# Mutating a minibinder against SdpR

The target was the transcriptional repressor SdpR from Phyllobacteriaceae.

Target sequence: MSELQDAIFRALSDPTRRGLFERLCRDGDTSVVGLLAGAGVSQPVVSKHLKVLKAAGLVRDRHEGRYTYYSAEREALRTLVDWTTEMTGFWHDRFDDLDNLLRRMDQ

Starting binder: SKKEKKIALRIVEAALKFFEIIYDILLDIKKSVPDEETKKLISEALKELAKLMEKAKRIIELLRRSS

Predicted structure:
């Protein structure tokens, strides 16, 4: 598993951080202040989660005056799908190997 | 050996739990994206992951019966 793919998985493993990403996917370009509504956590915590998402390539930011806006990165969704496909292929092959071994052991 | 089958069982059970987590994450993201092209890509990944999860369940059954 590549370091980039691992970073994406880690970034989405936290429920609060995943919820913020999902809101950006659903609502589009949203300010940090707008994301605070319904977040259940403080602005410093929201900002910290957004920086982790940005570092993983899942979101991008845009500055307009005093406000910072975030949006989901469309290419990150394709990367997530590719990661899942690679992971699925790896385990599919490992399960085929195991299934063949078990069949040979059943005499 | 019996020991090897028990180790394999634990590994496959852990993998299945991991797949279930990934499946739930992808399903939630699919519901949140507005773009039909992206929904379709996620749906294909979910379909393949579901096939893998069913295969894992079958292997778990085999390992439990033979141990």
């Amino acid at each position: 598993m590549s370091e980039l793919q691992d970073a994406i998985f880690r970034a989405l493993s936290d429920p609060t951080r995943r919820g913020l990403f999902e809101r950006l996917c659903r609502d589009g370009d949203t300010s940090v202040v707008g994301l605070l509504a319904g977040a259940g956590v403080s602005q410093p915590v929201v900002s910290k989660h957004l920086k982790v998402l940005k570092a993983a390539g899942l979101v991008r930011d845009r500055h307009e005056g005093r406000y910072t806006y975030y949006s989901a990165e469309r290419e990150a969704l394709r990367t997530l799908v590719d990661w899942t496909t690679e992971m699925t292929g790896f385990w599919h092959d490992r399960f085929d190997d195991l299934d063949n071994l078990l069949r040979r052991m059943d005499q | 050996s019996k020991k090897e089958k028990k180790i394999a069982l634990r590994i496959v059970e852990a993998a299945l739990k991991f797949f279930e987590i990934i499946y739930d994450i992808l399903l939630d993201i699919k519901k949140s994206v507005p773009d039909e092209e992206t929904k379709k890509l996620i749906s294909e990944a979910l379909k393949e992951l579901a096939k893998l999860m069913e295969k894992a369940k079958r292997i778990i059954e085999l390992l439990r019966r033979s141990s």

All structures were computer models, and the effects on binding were predicted from them, not measured.

## The aromatic patch around target Trp91 and Phe95

The first variant, Ala8→Leu/Leu52→Ile, made no real difference to predicted binding. The binder's larger Leu8 met target Leu98, just as alanine had. Ile52 kept target Trp91, His92 and Phe95 but let go of Thr88, which binder Leu49 picked up. The contacts seemed mostly redistributed, and the starting design remained the baseline.

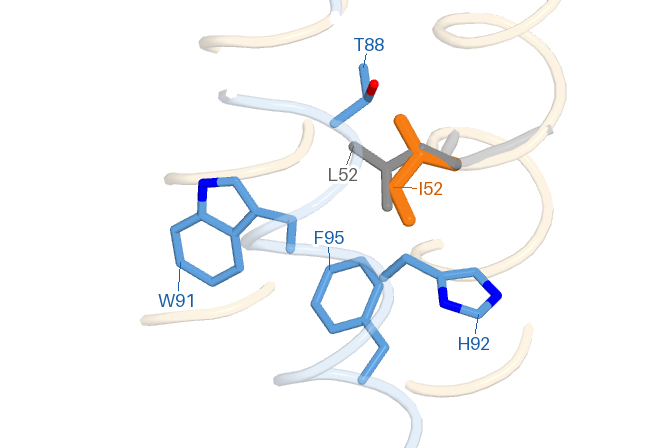
Leu52→Ile, with the old side chain in gray, the new one in orange, and target Thr88, Trp91, His92 and Phe95 in blue. Only one of the repeated predictions is pictured each time, with dashes for its possible hydrogen bonds; only those that persist from model to model count as bonds in the text.

Phe19→Val/Leu26→Ala gave a large predicted loss. On the binder's first helix, Phe19 had nestled against target Met87, Trp91 and Phe95, whereas valine only grazed Met87. Ala26 fell short of target Leu80 and Thr84, which leucine had covered. Both mutations removed hydrophobic bulk from the interface, the likely cause, though their shares could not be separated.

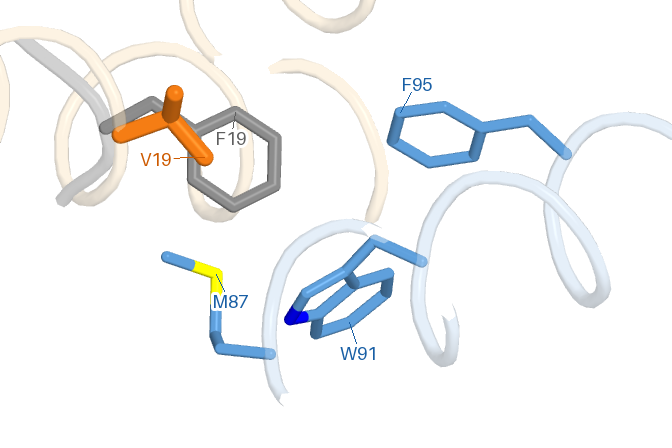
Phe19→Val beside target Met87, Trp91 and Phe95.

## The charged edges near target Glu22 and Asp99

Ile21→Gln/Ser32→Ala was expected to be a stronger binder and became the baseline. Gln21 brushed target Phe9, where isoleucine had made no lasting contact. Ala32 stayed against target Glu22, without serine's backbone hydrogen bond to Arg26, and binder Lys55 settled against target His92. These contacts hardly explained the gain; alanine's preference for helices, or a polar residue at a possibly exposed position 21, may have helped.

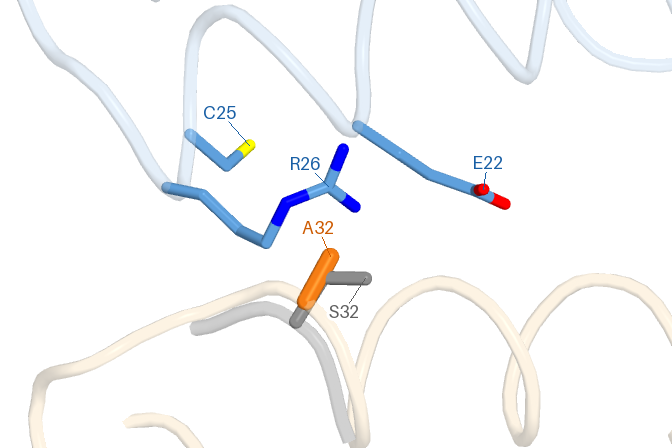
Ser32→Ala with target Glu22, Cys25 and Arg26.

Predicted binding held level with Glu48→Gln/Ile59→Leu/Leu62→Arg, all on the binder's second helix, so the baseline stood. Leu62 had only skimmed target Asp99, while arginine formed salt bridges to Asp99 and Asp106 and lay along Leu102. It also approached the target's positive Arg103, perhaps offsetting that attraction. Binder Leu59 added contact with target Asp99, and Gln48 just reached target Thr88.

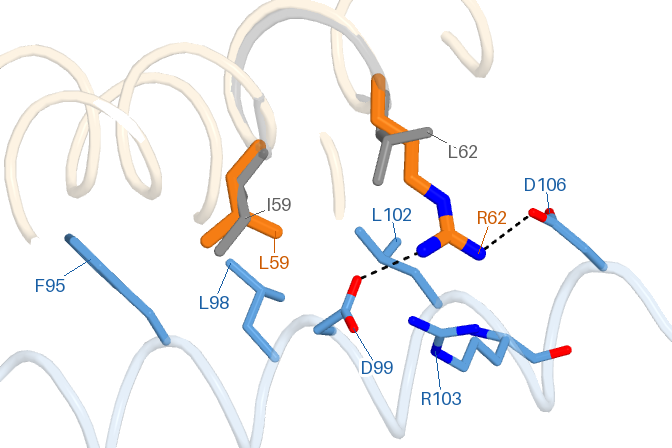
Ile59→Leu/Leu62→Arg facing target Phe95, Leu98, Asp99, Leu102, Arg103 and Asp106.

## The surface around target Trp83 and Thr84, and its flanks

Phe18→Tyr/Ile22→Leu/Ile42→Leu brought neither a predicted gain nor a loss and was not kept. Binder Tyr18 met target Phe9 and Trp83 as phenylalanine had, and Leu42 sat more firmly on target Val81. Binder Leu22 gained target Thr84 while binder Leu26 lost it. This surface appeared to accept conservative exchanges without rewarding them.

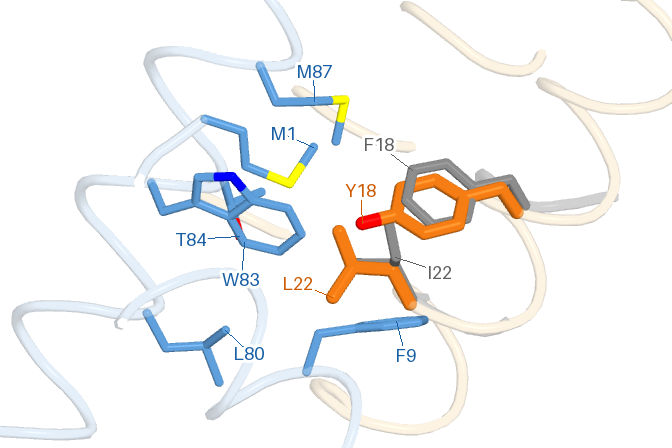
Phe18→Tyr/Ile22→Leu near target Phe9, Leu80, Trp83, Thr84 and Met87.

Ala15→Ser/Ile22→Leu/Leu26→Phe was expected to bind about as well as the baseline, which stayed. The binder's new ring at 26 covered target Val81 as well as Leu80 and Thr84. However, Ser15 had only a light hold on target Trp91, where alanine had fitted closely, and Leu22 traded target Trp83 for Thr84. Small gains and losses may have cancelled.

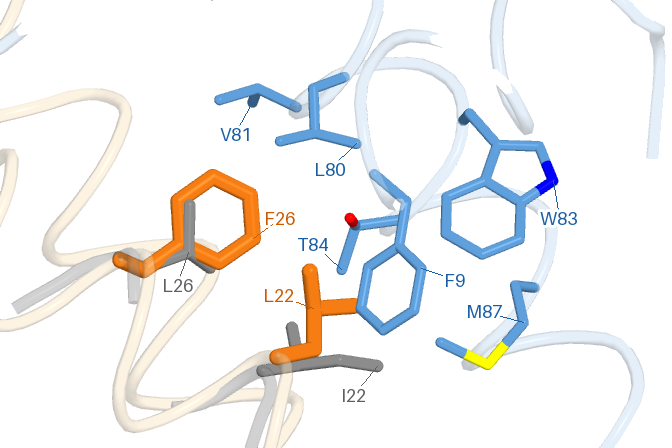
Ile22→Leu/Leu26→Phe among target Phe9, Leu80, Val81, Trp83 and Thr84.

Ile11→Thr/Glu48→Thr/Leu49→Trp produced a predicted loss. Binder Leu49 had been marginal to the interface, whereas tryptophan spread over target Trp83, Thr84 and Met87, and Thr48 met target Thr88. But Thr11 lost target Trp91, and binder Phe19 and Leu52 lost target Met87 and Thr88, respectively. The bulky indole may have won its contacts by displacing well-seated neighbours.

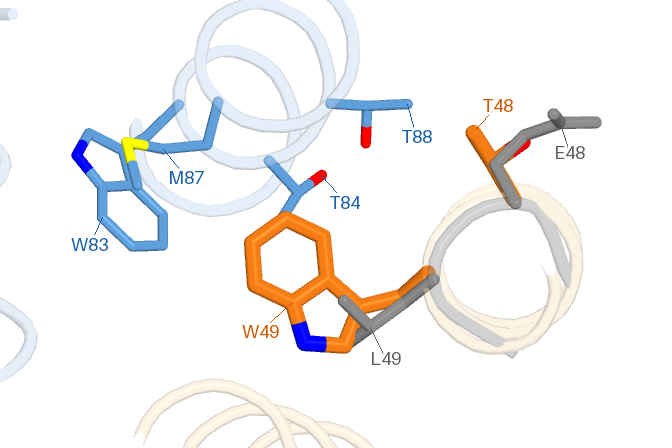
Glu48→Thr/Leu49→Trp with target Trp83, Thr84, Met87 and Thr88.

Ile59→Leu/Leu62→Arg, now without the mutation at 48, left predicted binding unchanged and was set aside. Binder Arg62 again bridged to target Asp99 and lay on Leu102 near Arg103, though this time it missed Asp106. Leu59 kept target Phe95 but exchanged Leu98 for Asp99. Exposed salt bridges compete with water, which may be why this one brought no net benefit.

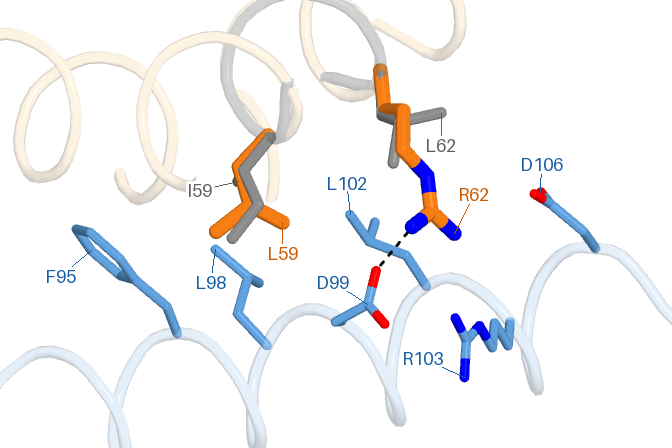
Ile59→Leu/Leu62→Arg alongside target Phe95, Leu98, Asp99, Leu102 and Arg103.

With Val12→Thr/Phe19→Leu/Leu49→Ile, the design was expected to be a weaker binder. Thr12 still met target Phe95, and Ile49 rested on target Thr84. Leu19 held target Met87 but lost Trp91 and Phe95, and binder Lys55 lost its hydrogen bond to target His92. Leucine and valine had now both failed to reach the aromatic pair, suggesting that position 19 needed its ring, although neither was tested alone.

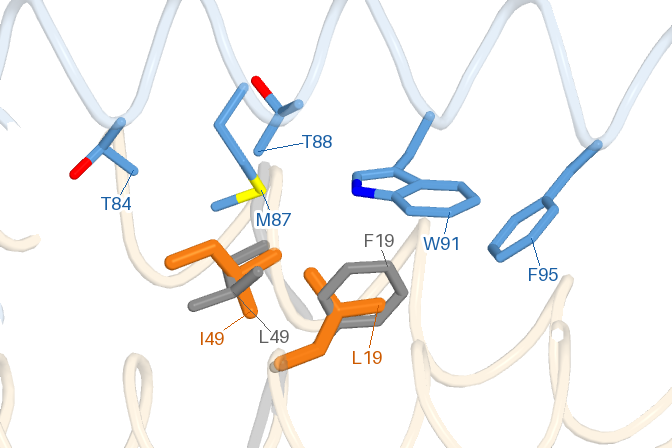
Phe19→Leu/Leu49→Ile near target Thr84, Met87, Thr88, Trp91 and Phe95.

Leu26→Glu/Asp28→Ser/Leu62→Arg delivered a predicted gain, and all three mutations entered the baseline. Binder Glu26 preserved leucine's contacts with target Leu80 and Thr84 and added a hydrogen bond to Thr84. Binder Asp28 had paired with target Arg18 but sat near the negative Glu22; serine gave up the salt bridge and replaced that repulsion with a hydrogen bond to Glu22.

Arg62 bridged to target Asp99 and Asp106, while binder Ile29 and Leu41 gained target Leu12 and Val81, respectively. Because Arg62 had appeared in two neutral variants, positions 26 and 28 were the likelier contributors, but it had always come with Leu59, so the credit stayed uncertain.

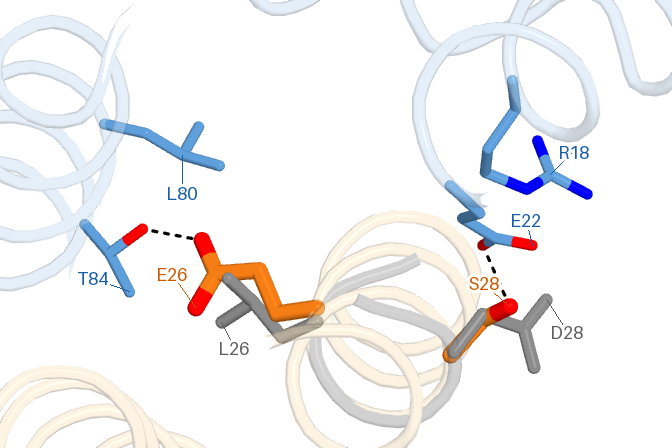
Leu26→Glu/Asp28→Ser with target Arg18, Glu22, Leu80 and Thr84.

## The stretch around target His92 and the binder's loop

Lys55→Arg/Ile59→Leu was predicted to match the new baseline and was not adopted. Binder Lys55 already hydrogen-bonded to target His92, lay across Phe95 and paired with Asp96. Arginine did the same and also reached the His92 backbone and Asp99, while Leu59 added target Leu98. Lysine apparently supplied most of what this site could use.

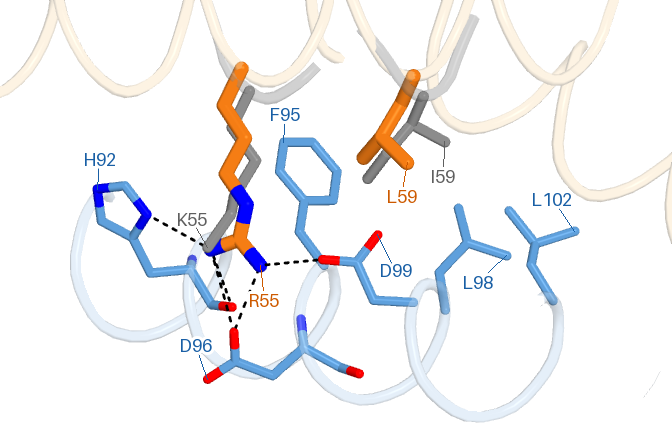
Lys55→Arg/Ile59→Leu facing target His92, Phe95, Asp96, Leu98 and Asp99.

Ile11→Thr/Glu48→Gln/Lys55→Arg changed neither predicted binding nor the baseline. Thr11 lost a faint contact with target Trp91, Gln48 swapped a glancing touch on target Thr88 for a hydrogen bond to Thr85, and Arg55 repeated its wider network. The tolerance of Thr11 here hinted that the earlier loss involving it owed more to binder position 48 or 49.

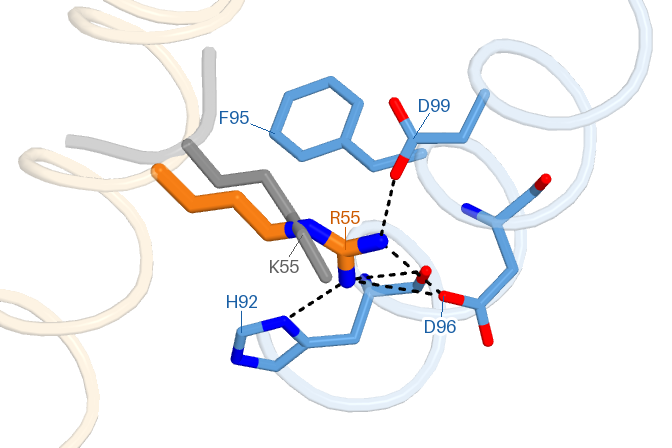
Lys55→Arg beside target His92, Phe95, Asp96 and Asp99.

Ala32→Ile/Thr38→Gln/Lys55→Asn was expected to be a much weaker binder. The short, neutral Asn55 kept target Phe95 but lost the bonds to His92 and Asp96. Near the binder's loop, Ile32 shifted from target Glu22 to Cys25; binder Val33 lost Cys25, and binder Ile25 and Ile29 left target Leu12. Gln38 retained target Leu77, so the damage more plausibly came from position 32, position 55 or both.

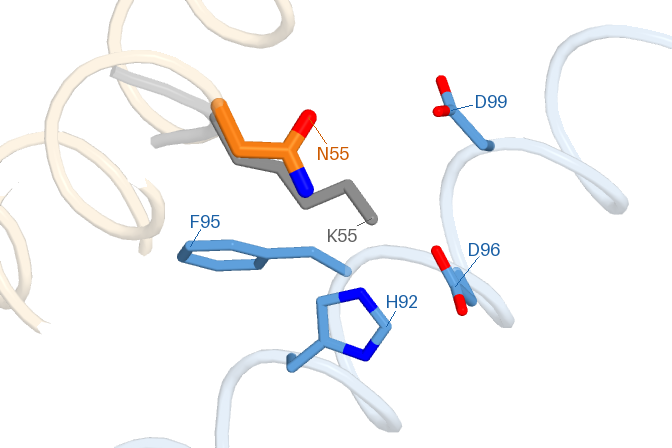
Lys55→Asn with target His92, Phe95, Asp96 and Asp99.

For Ala32→Tyr/Pro34→Thr/Leu52→Ser, the result was a predicted loss. Binder Leu52 had filled the space among target Thr88, Trp91, His92 and Phe95, whereas the small, polar serine only skimmed Thr88 and Phe95, probably leaving this patch underfilled. Tyr32 added target Arg26, and Thr34 remained peripheral. Binder Val33 again lost target Cys25, so the loop may also have contributed.

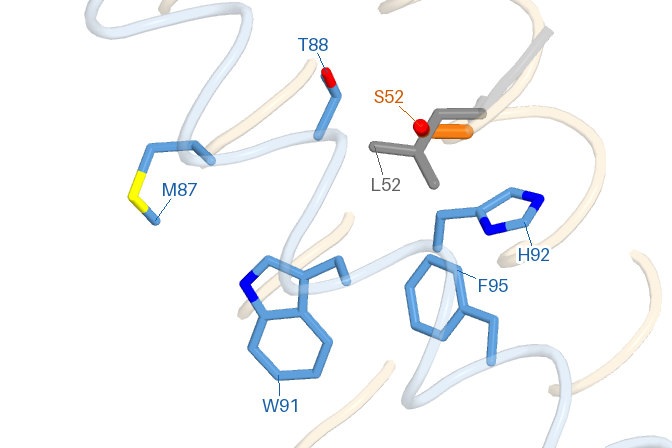
Leu52→Ser amid target Met87, Thr88, Trp91, His92 and Phe95.

## The binder's first helix and contacts from the second

Ile25→Leu/Ala32→Leu led to a large predicted loss. Binder Ile25 had fitted against target Phe9, Leu12 and Arg18; leucine, equal in size but differently branched, only grazed the last two. Leu32 moved from target Glu22 to Arg26, while binder Ile29 lost target Leu12 and Val33 lost target Cys25. Every enlargement of Ala32 had now coincided with losing that loop contact, suggesting that bulk there pushed this end of the binder out of place.

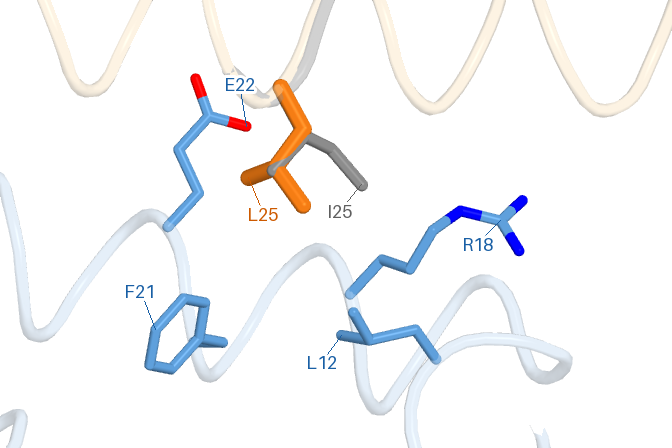
Ile25→Leu, with the old binder overlaid on the new pose, near target Leu12, Arg18, Phe21 and Glu22.

Glu4→Met/Phe18→Leu/Lys55→Arg came out even in predicted binding and was not carried forward. Binder Leu18 kept target Phe9 but lost Trp83, Met4 lightly reached target Leu101 and Met105, and Arg55 made its usual extra bonds. Unless those additions masked a cost, the ring at binder position 18 seemed more dispensable than the one at 19.

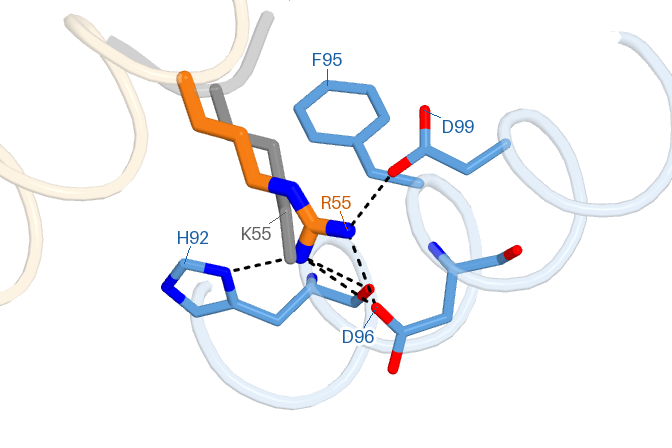
Lys55→Arg near target His92, Phe95, Asp96 and Asp99.

Ile29→Leu/Leu41→Val/Leu49→Tyr was expected to be a far weaker binder. Leu29 kept target Phe21 and Leu77 but lost Leu12, and the shorter Val41 loosened its hold on target Val81. Tyr49 lay against target Thr84 and Thr88 and hydrogen-bonded to the Thr84 backbone. Yet binder Lys5, Ala8 and Phe18 lost target Leu102, Leu98 and Trp83, respectively. As with tryptophan, a ring at 49 may have unseated the first helix, though it was not isolated.

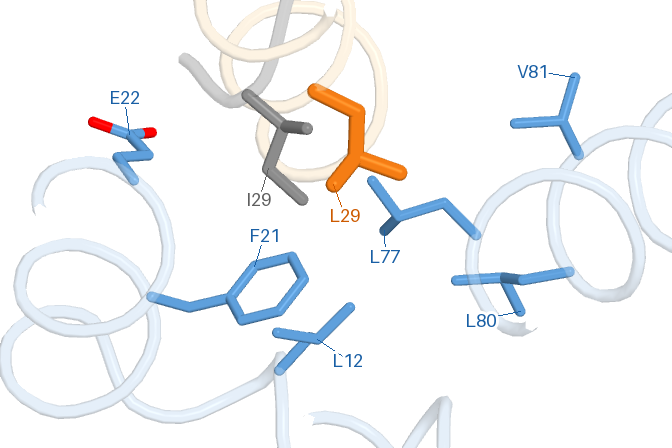
Ile29→Leu among target Leu12, Phe21, Leu77, Leu80 and Val81.

Ala8→Asn/Lys55→Arg had no appreciable predicted effect, leaving the baseline in place. Asn8 met target Leu98 as alanine had, and Arg55 again added target Asp99. Binder Lys5 lost target Leu102 and its salt bridge to Asp106, while binder Glu4 gained target Leu101. This end of the helix seemed able to rearrange at little cost.

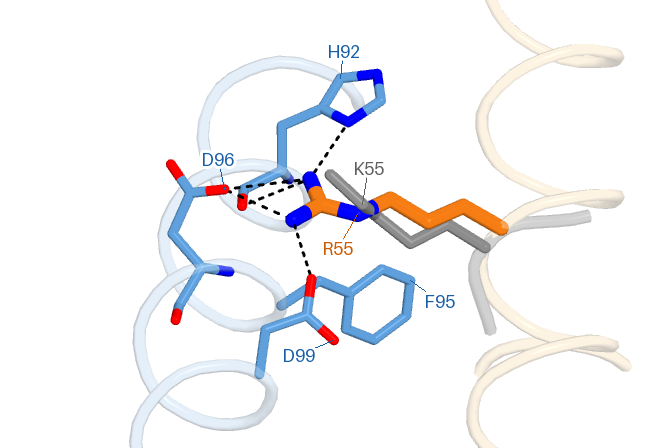
Lys55→Arg facing target His92, Phe95, Asp96 and Asp99.

## The whole interface

The best design carried Ile21→Gln/Leu26→Glu/Asp28→Ser/Ser32→Ala/Leu62→Arg. It was expected to be a stronger binder than the start, and its interface was modelled with confidence.

Final binder: SKKEKKIALRIVEAALKFFEQIYDIELSIKKAVPDEETKKLISEALKELAKLMEKAKRIIERLRRSS

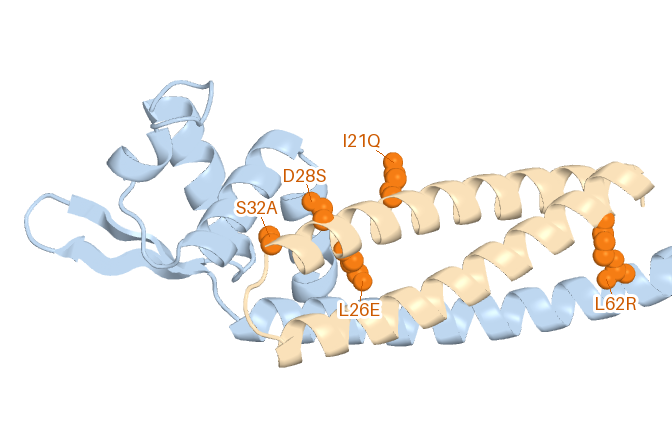
The final complex, with the target in pale blue, the binder in pale orange and the side chains that differ from the start as orange spheres.

Since mutations always came in groups, the preferences at single positions remained inferences. The predictions favored a well-fitted hydrophobic core: an aromatic residue at binder position 19 and leucine at 52 against target Trp91 and Phe95, with isoleucines at 25 and 29 around target Leu12.

Around that core, they favored a long, positive side chain at binder position 55 for target His92 and Asp96, with lysine and arginine serving about equally. The predicted gains came with glutamine at 21, alanine at 32, a residue at 26 able both to cover and to hydrogen-bond with target Thr84, a small neutral one at 28 beside target Glu22, and arginine at 62 facing target Asp99 and Asp106. Binder positions 8, 18, 22 and 59 tolerated the substitutions tried.

The predictions argued against shrinking binder positions 19, 52 or 55, cutting 26 back to alanine, enlarging 32, placing a ring at 49, or altering the branching at 25 and 29. Above all, they favored keeping the existing hydrophobic fit intact while matching the polar groups at its edges.